Student: The target is an amino acid-binding ACT domain protein, and the site is a set of its strands and nearby loops.

Target sequence: MFVKQISVFLENKPGKLSQVTDILEKNDIDISAISIADTTEFGILRMIVNKPEEAVAAIKAEKFPVSTTEVLAVEVADKPGGLNLALQTLNEAGVSIEYLYSFIKRNGKRALILFRVEDPEKAVEVLQSAGIKLYTTEEINSL

Starting design, an 85-residue minibinder: GPATPASRAAARASLRILKRLARGFKREEGRRLISLFSRLLGASSEVQRKASRTVDRLERGAIPPEDGILALEHLVQEAEAEANQ

Modelled complex:
Amino acid sequence: MFVKQISVFLENKPGKLSQVTDILEKNDIDISAISIADTTEFGILRMIVNKPEEAVAAIKAEKFPVSTTEVLAVEVADKPGGLNLALQTLNEAGVSIEYLYSFIKRNGKRALILFRVEDPEKAVEVLQSAGIKLYTTEEINSL
Amino acid sequence: GPATPASRAAARASLRILKRLARGFKREEGRRLISLFSRLLGASSEVQRKASRTVDRLERGAIPPEDGILALEHLVQEAEAEANQ
Repeated sequence: MFVKQISVFLENKPGKLSQVTDILEKNDIDISAISIADTTEFGILRMIVNKPEEAVAAIKAEKFPVSTTEVLAVEVADKPGGLNLALQTLNEAGVSIEYLYSFIKRNGKRALILFRVEDPEKAVEVLQSAGIKLYTTEEINSL
Repeated sequence: GPATPASRAAARASLRILKRLARGFKREEGRRLISLFSRLLGASSEVQRKASRTVDRLERGAIPPEDGILALEHLVQEAEAEANQ
């Protein structure tokens, strides 16, 4: 029940982000979620895309350090308290969350949140046991 | 500039820290981090300082191992570009 995240190293220099998005555009690759984790010296661009293998190949060909990471795509109610059920479920199970960010595609009254966690197999088990829906990459691409 | 005895000593100290940290990472990630850092022991003093700061971030938990790998891969590219100047 994992989704492939693309992680790209970005120098702290003007235009690096747009260079990556230009690569994706030229290869007809759609971005479904995006986030940047900044340090004082560089950033890590995190993305969910519809063609992850093609994205990695194209980005690598342009000499950007790039890799894939497995994340969870968790459906939450798009209302006050909706995210909190997922967070409480993980916390009560002792699952540490490294980071999260939201999906950008419209989904009506539901939101899709990407989670990177330390113990992903346990996270899947406890979230599903709590009745929380998880999406695969294929399911995300159907949205 | 080129590596000095002081900058190499500092880089070797950072490598020792990284080897200790790697015991807590997934085996493949730890091996990759150590391999990449080891390639930087012959790099410029500036690249060595950047590599050491990456190890500091890993030690503090400020970045996960997979992001540290990307940062060190970039530094290897930087070191290669310097060697070709």

How do they meet?

Tutor: Every structure and binding effect we discuss is computed, not measured. On binder helix 3, R53 and R57 form salt bridges with target E41. On helix 4, E66 and D67 pair with target R116 and R46, respectively. Farther along, L70, A71 and H74 cover a patch that includes target F9, F42, I44 and P65, while Q77 reaches the backbone of target K63. Each mutant is made from the incumbent, the best design so far, and compared with it. All mutations are in the binder.

Student: Does R53K weaken or strengthen binding to the target?

Tutor: It weakens predicted binding greatly, so the starting design stays. R53 lies against target E41 and forms a salt bridge with it, whereas the mutant has no reliable placement. Lysine keeps the charge, which suggests that arginine's reach or its broad, hydrogen-bonding tip matters here.

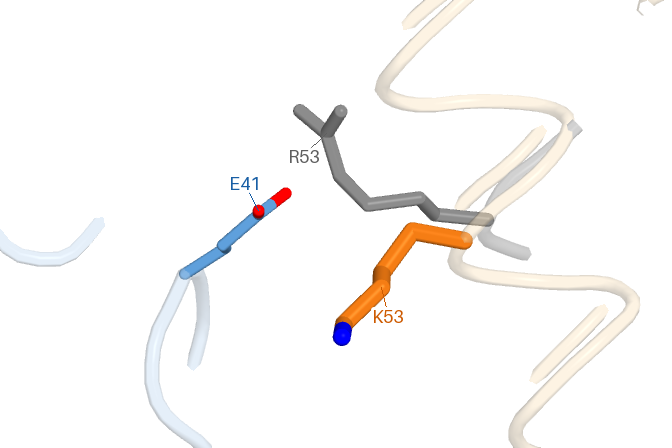
R53K beside target E41, with the old side chain in gray, the new one in orange and the target in blue. Each close-up shows one of several predicted models, with close polar atoms joined by dashes; the text follows the consensus of the predictions, so the two can differ.

Student: Quick sanity check on A71K: gain, loss, or wash?

Tutor: A large predicted loss. A71 nestles against target F9 and F42, and with lysine there is no convincing bound structure. A long, charged side chain probably fits poorly where a methyl group meets aromatic rings.

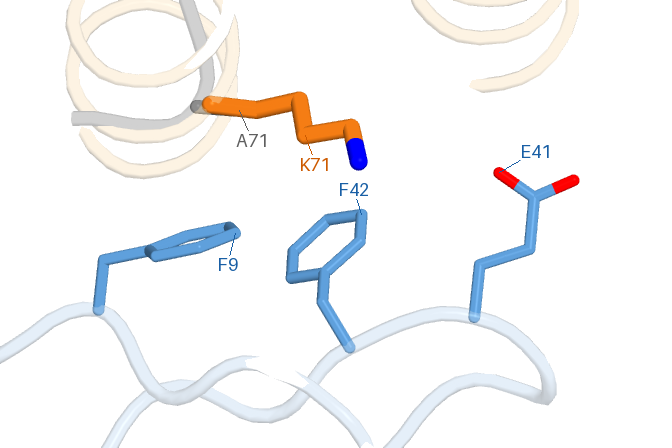
A71K with target F9, E41 and F42.

Student: How does combining L70F, A71L, E73K and Q77E change affinity?

Tutor: It lowers predicted affinity, so none is kept. On helix 4, F70 adds target V8, F9 and S67 to leucine's contacts, and L71 adds target I44 to alanine's. However, K73 loses a faint touch on target P65, and E77 loses the hydrogen bond to the backbone of target K63. Binder R57 also gives up its salt bridge. Wider packing may not repay these losses, but no single mutation can be blamed.

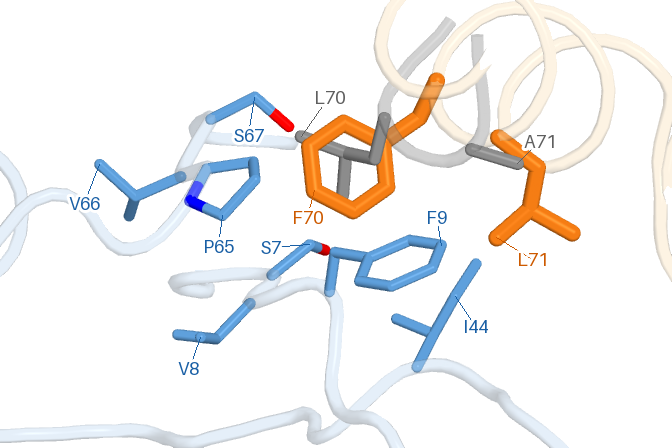
L70F and A71L among target V8, F9, I44, P65 and S67.

Student: Explain whether R57N gains or loses affinity compared with the incumbent.

Tutor: It is predicted to lose a great deal. R57 rests on target T39, hydrogen-bonds to T40 and pairs with E41, while asparagine only grazes target T39 and F42. The short, polar side chain seems to leave this patch poorly covered.

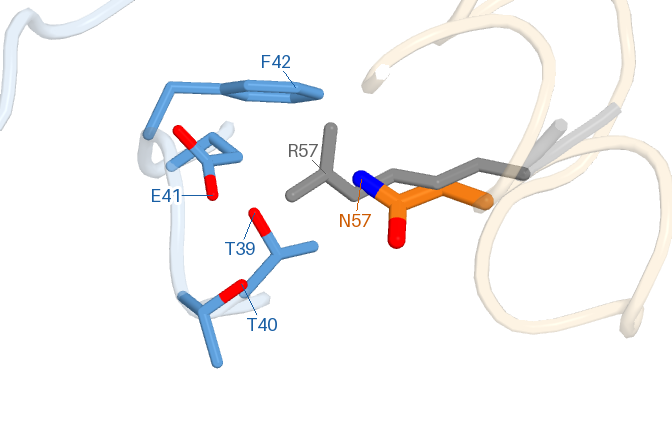
R57N near target T39, T40, E41 and F42.

Student: Does L70F alone weaken binding?

Tutor: No, modelled binding looks unaffected, and the incumbent keeps leucine. The ring gains target V8, F9 and S67 but leaves I44. Elsewhere, binder R49 and K50 form salt bridges with target E41 and E11, while binder R57 loses its own. These exchanges may cancel, and they suggest that L70F by itself does not explain the earlier combined loss.

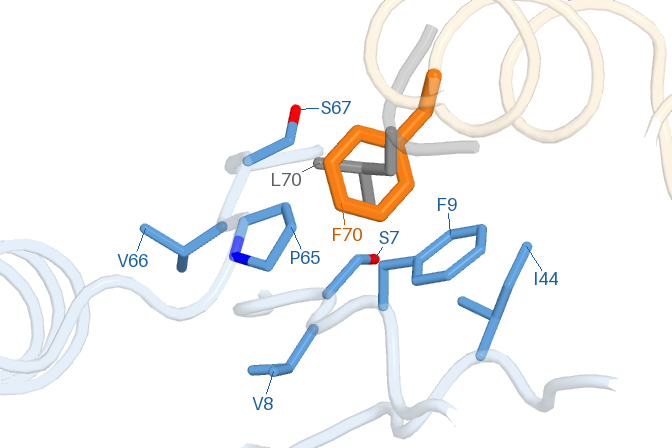
L70F against target S7, V8, F9, I44, P65, V66 and S67.

Student: Does E66R weaken or strengthen binding?

Tutor: It weakens it sharply in the prediction. E66 forms a salt bridge with target R116, and the mutant cannot be placed with confidence. Reversing the charge probably turns an attraction into a repulsion.

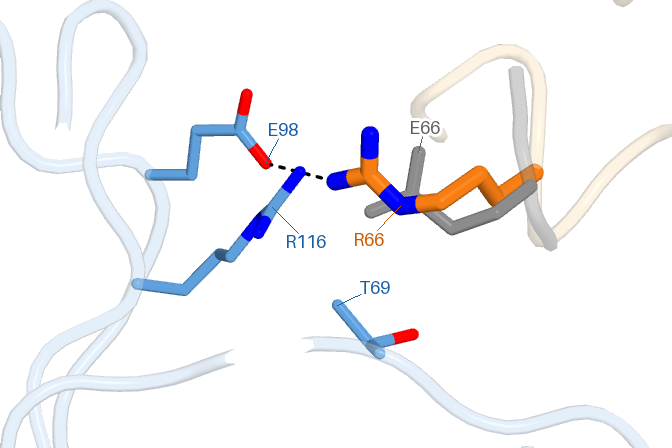
E66R with target T69, E98 and R116.

Student: A quick check on Q77V: gain, loss, or wash?

Tutor: A heavy computed loss. Q77 hydrogen-bonds to the backbone of target K63, and with valine the bound arrangement is uncertain. Valine's side chain cannot make that bond and is also less suited to a helix, so either could contribute.

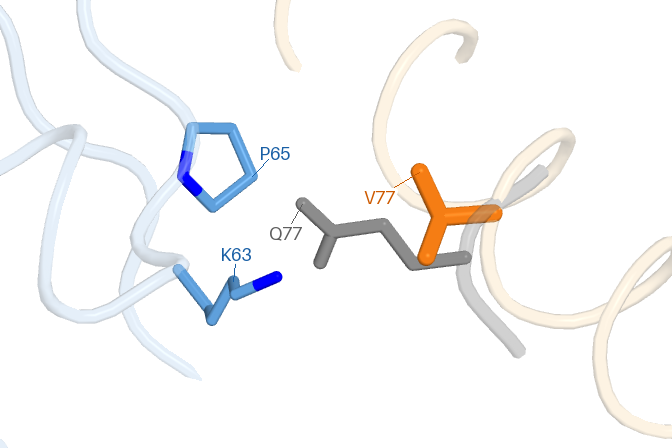
Q77V beside target K63 and P65.

Student: How does R57L with A62E change affinity for the target?

Tutor: It raises predicted affinity, and this mutant becomes the incumbent. L57 trades arginine's hydrogen bond and salt bridge for packing against target T39, E41 and F42, and binder I63 now meets F42 too. Position 62, in a binder loop, has no lasting contact before or after. Nonpolar coverage is a plausible explanation, and fits asparagine's poor showing at 57, but neither mutation is tested alone.

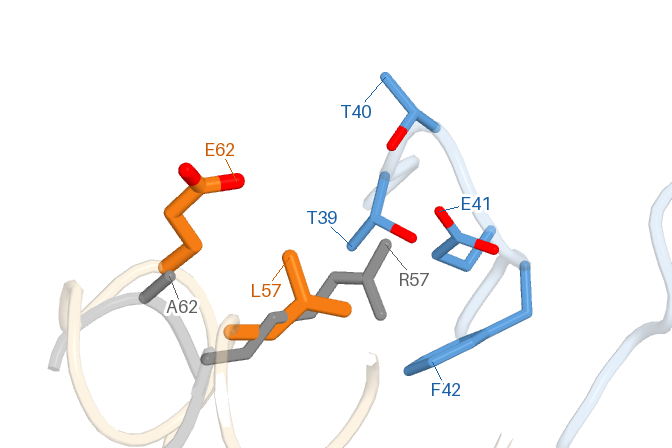
R57L and A62E with target T39, T40, E41 and F42.

Student: Explain whether the mutant with L57V and D67R gains or loses affinity.

Tutor: Its expected affinity falls steeply, so both are dropped. In the incumbent, L57 covers target T39 and F42, while D67 touches target I44 and pairs with R46. The mutant has no trustworthy pose. Valine may be too short, and R67 may repel target R46, but their effects cannot be separated.

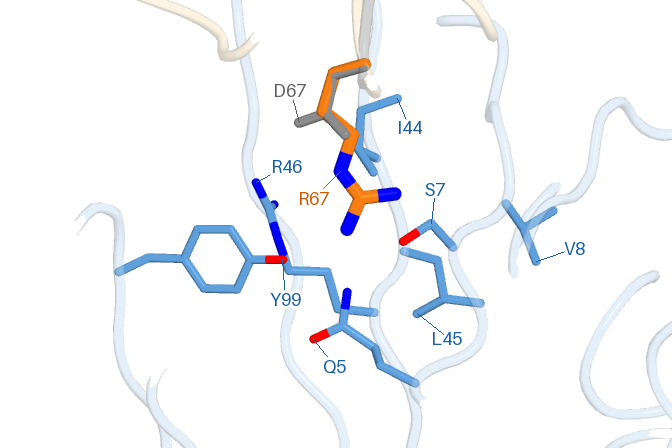
D67R, laid onto the earlier design's pose, near target S7, I44, R46 and Y99.

Student: Does H74F weaken binding?

Tutor: No, it is predicted to strengthen it, and F74 joins the incumbent. Histidine lies against target F9 and E11 and hydrogen-bonds to E11. Phenylalanine gives up that bond, keeps both packing partners and adds target P65. A nonpolar ring beside an aromatic residue and a proline appears to be worth more than the polar link.

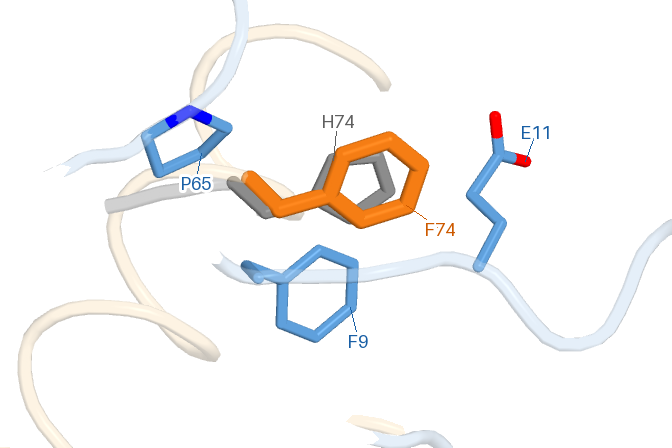
H74F among target F9, E11 and P65.

Student: On this incumbent, does E66R weaken or strengthen binding?

Tutor: Again it greatly weakens modelled binding. R66 touches and hydrogen-bonds to target T69, but its positive charge sits near target R116, glutamate's former partner. Binder I63 also leaves target F42. The new hydrogen bond apparently cannot make up for the reversed charge.

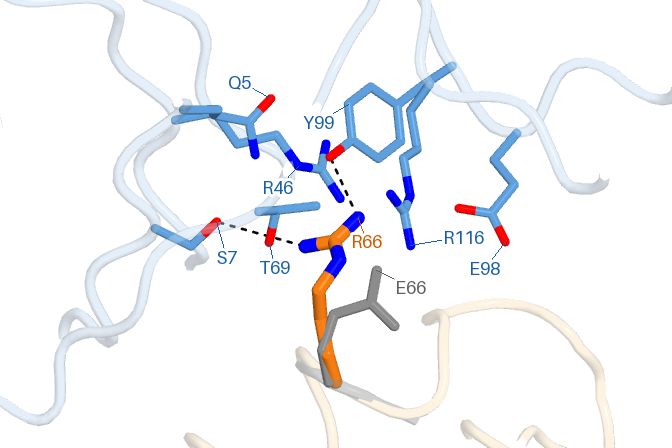
E66R near target R46, T69, E98, Y99 and R116.

Student: Quick sanity check on R53K, L70A, A71R and F74W together: gain, loss, or wash?

Tutor: A large predicted loss, with no dependable structure to inspect. The mutations alter the salt bridge to target E41, shrink the side chain on target I44 and V66, put a charge by target F42 and enlarge the ring beside target P65. R53K is already damaging alone, so this says little about the others.

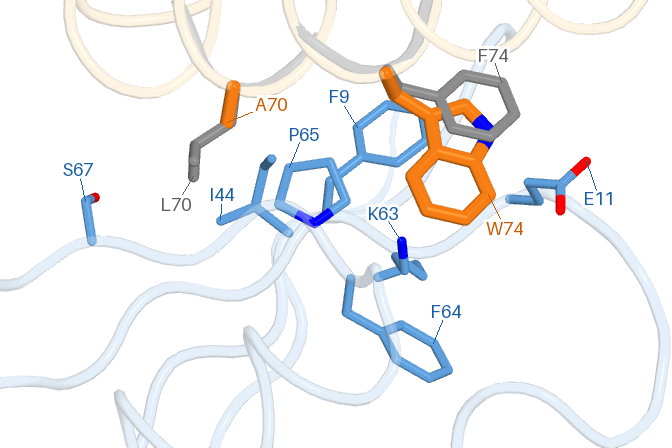
L70A and F74W, laid onto the earlier design's pose, with target F9, E11, I44 and P65.

Student: How do R53Q, E73D, F74M and E78K together change affinity?

Tutor: They lower computed affinity substantially. Q53 still touches target E41 but has no salt bridge, D73 loses a glancing contact with target P65, and M74 keeps target F9 and P65 but not E11. K78 removes a like-charge pairing with target E11, yet hardly reaches it. Binder I63 and Q77 lose their contacts as well. The missing polar links may matter, though nothing here isolates them.

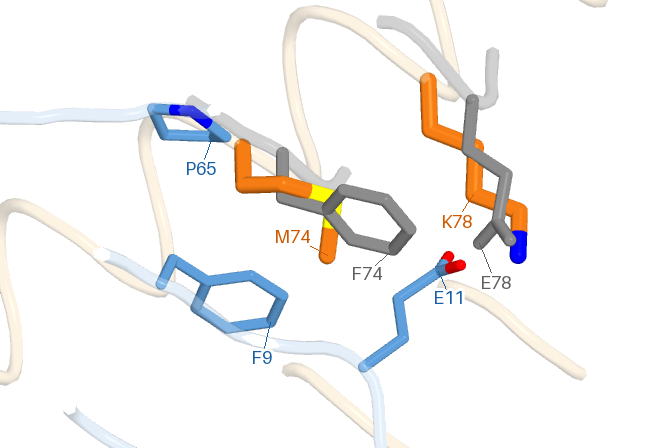
F74M and E78K with target F9, E11 and P65.

Student: Explain whether L70R gains or loses affinity against the incumbent.

Tutor: It loses heavily in the prediction. L70 sits among target S7, I44, P65 and V66, and the arginine mutant finds no credible fit. Since phenylalanine is tolerated, burying a charge in this mostly nonpolar patch is a likelier problem than size.

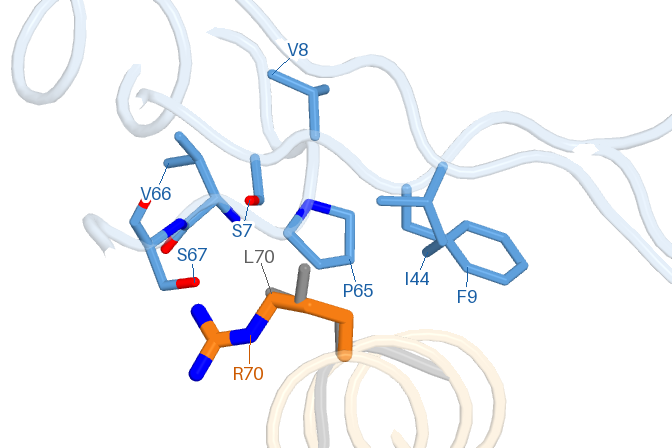
L70R, laid onto the earlier design's pose, among target S7, F9, I44, P65 and V66.

Student: Does combining R53Y, L57M, L70I and F74Y weaken binding?

Tutor: Yes, predicted binding is far weaker. Y53 spreads over target T39 through F42 and hydrogen-bonds to the T40 backbone, but the salt bridge is gone. M57 loses leucine's hold on target T39 and F42, and binder I63 leaves F42. I70 exchanges target V66 for V8, F9 and S67, while Y74 adds a hydrogen bond to target E11. The losses around helix 3 may outweigh these additions, though each mutation's share is unknown.

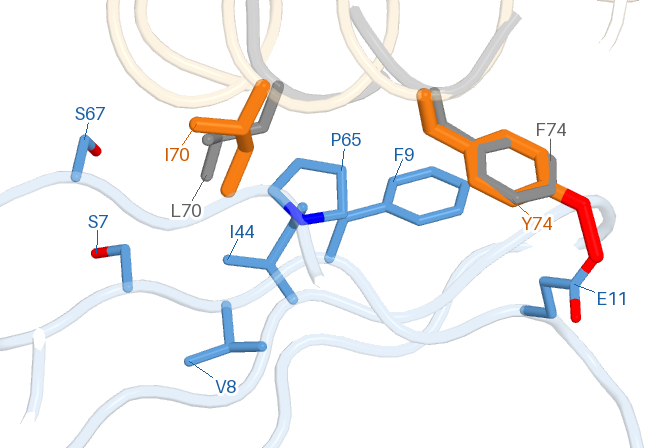
L70I and F74Y with target V8, F9, E11, I44, P65 and S67.

Student: Does R53K with D67Q weaken or strengthen binding?

Tutor: It is expected to weaken it severely. R53 and D67 pair with target E41 and R46, and the mutant's position on the target is unresolved. Neutral glutamine cannot keep aspartate's salt bridge, but R53K alone could account for the result.

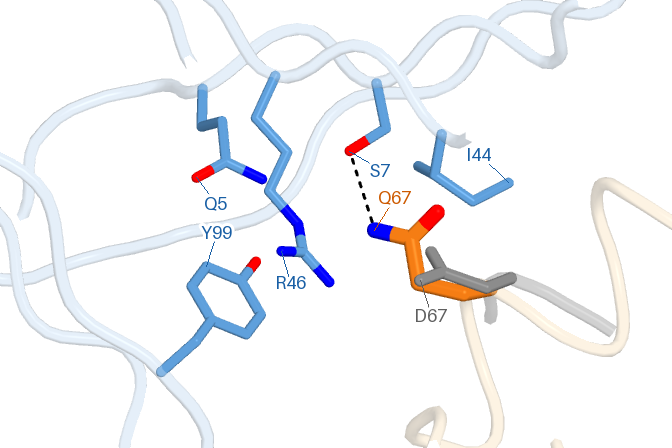
D67Q beside target Q5, S7, I44, R46 and Y99.

Student: A quick check on A13R, S14A, R49N and K50R: gain, loss, or wash?

Tutor: A predicted gain, and all four enter the incumbent. Positions 13 and 14 on helix 1 and 49 on helix 3 make no sustained target contact before or after. R50, also on helix 3, just brushes target E11, where lysine has no stable contact. That offers too little to explain the improvement or credit any one mutation.

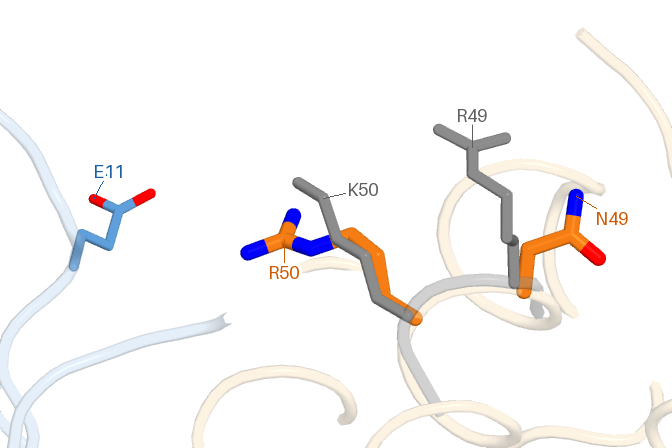
K50R and R49N with target E11.

Student: How does R27P with S52A change affinity?

Tutor: It probably leaves it unchanged, according to the prediction, so the incumbent stays. Neither position 27 on helix 2 nor 52 on helix 3 engages the target in either form. Binder L70 loses contact with target I44, at no evident cost.

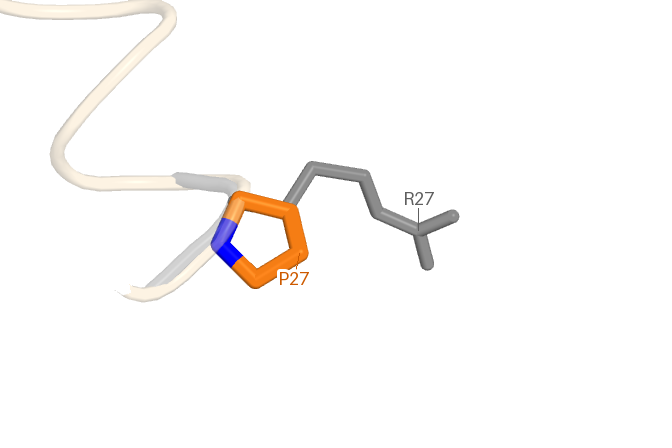
R27P, with no target residue close enough to be drawn.

Student: Explain whether the mutant with E29D and S52A gains or loses affinity.

Tutor: Neither; computed affinity is about the same, and the pair is not kept. These positions on helices 2 and 3 have no steady target partner before or after, which may be why shortening an acid and removing a hydroxyl matter so little.

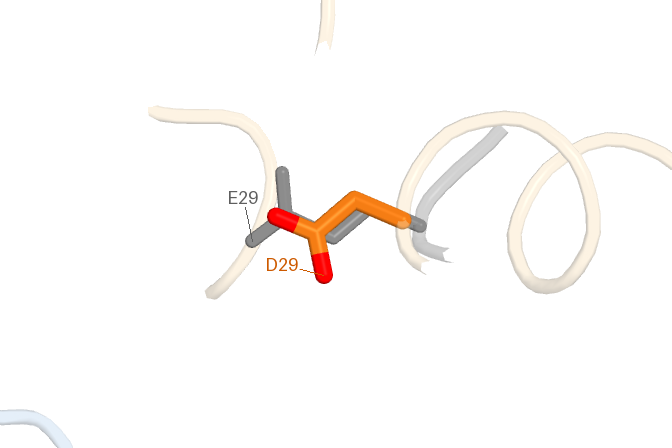
E29D, with no target residue near enough to appear.

Student: Which design is best overall?

Tutor: The incumbent carrying A13R, S14A, R49N, K50R, R57L, A62E and H74F. It is predicted to bind far better than the start, and its interface is modelled with confidence.

Final sequence: GPATPASRAAARRALRILKRLARGFKREEGRRLISLFSRLLGASSEVQNRASRTVDLLERGEIPPEDGILALEFLVQEAEAEANQ

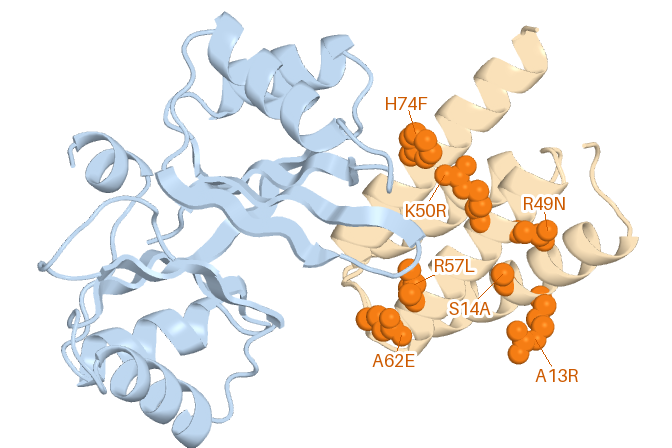
The whole final complex, with the target in pale blue, the binder in pale orange and the side chains that differ from the start as orange spheres.

Student: What does this target want from a binder?

Tutor: The predictions favor a nonpolar center on helix 4. That means leucine at 70 against target I44, P65 and V66, with phenylalanine tolerated; small alanine at 71 against target F9 and F42; and phenylalanine at 74 against target F9 and P65. Binder L57 and I63 extend the coverage over target F42, although the gain with L57 is seen only alongside A62E.

Around that center, they favor matched polar partners: arginine at 53 for target E41, glutamate at 66 for target R116 and glutamine at 77 for the backbone of target K63. Aspartate at 67 also appears to suit target R46, though it is never changed alone.

They argue against positive charges at binder positions 66, 70 and 71, a short polar residue such as asparagine at 57, valine at 77, and even the seemingly mild exchange of arginine for lysine at 53.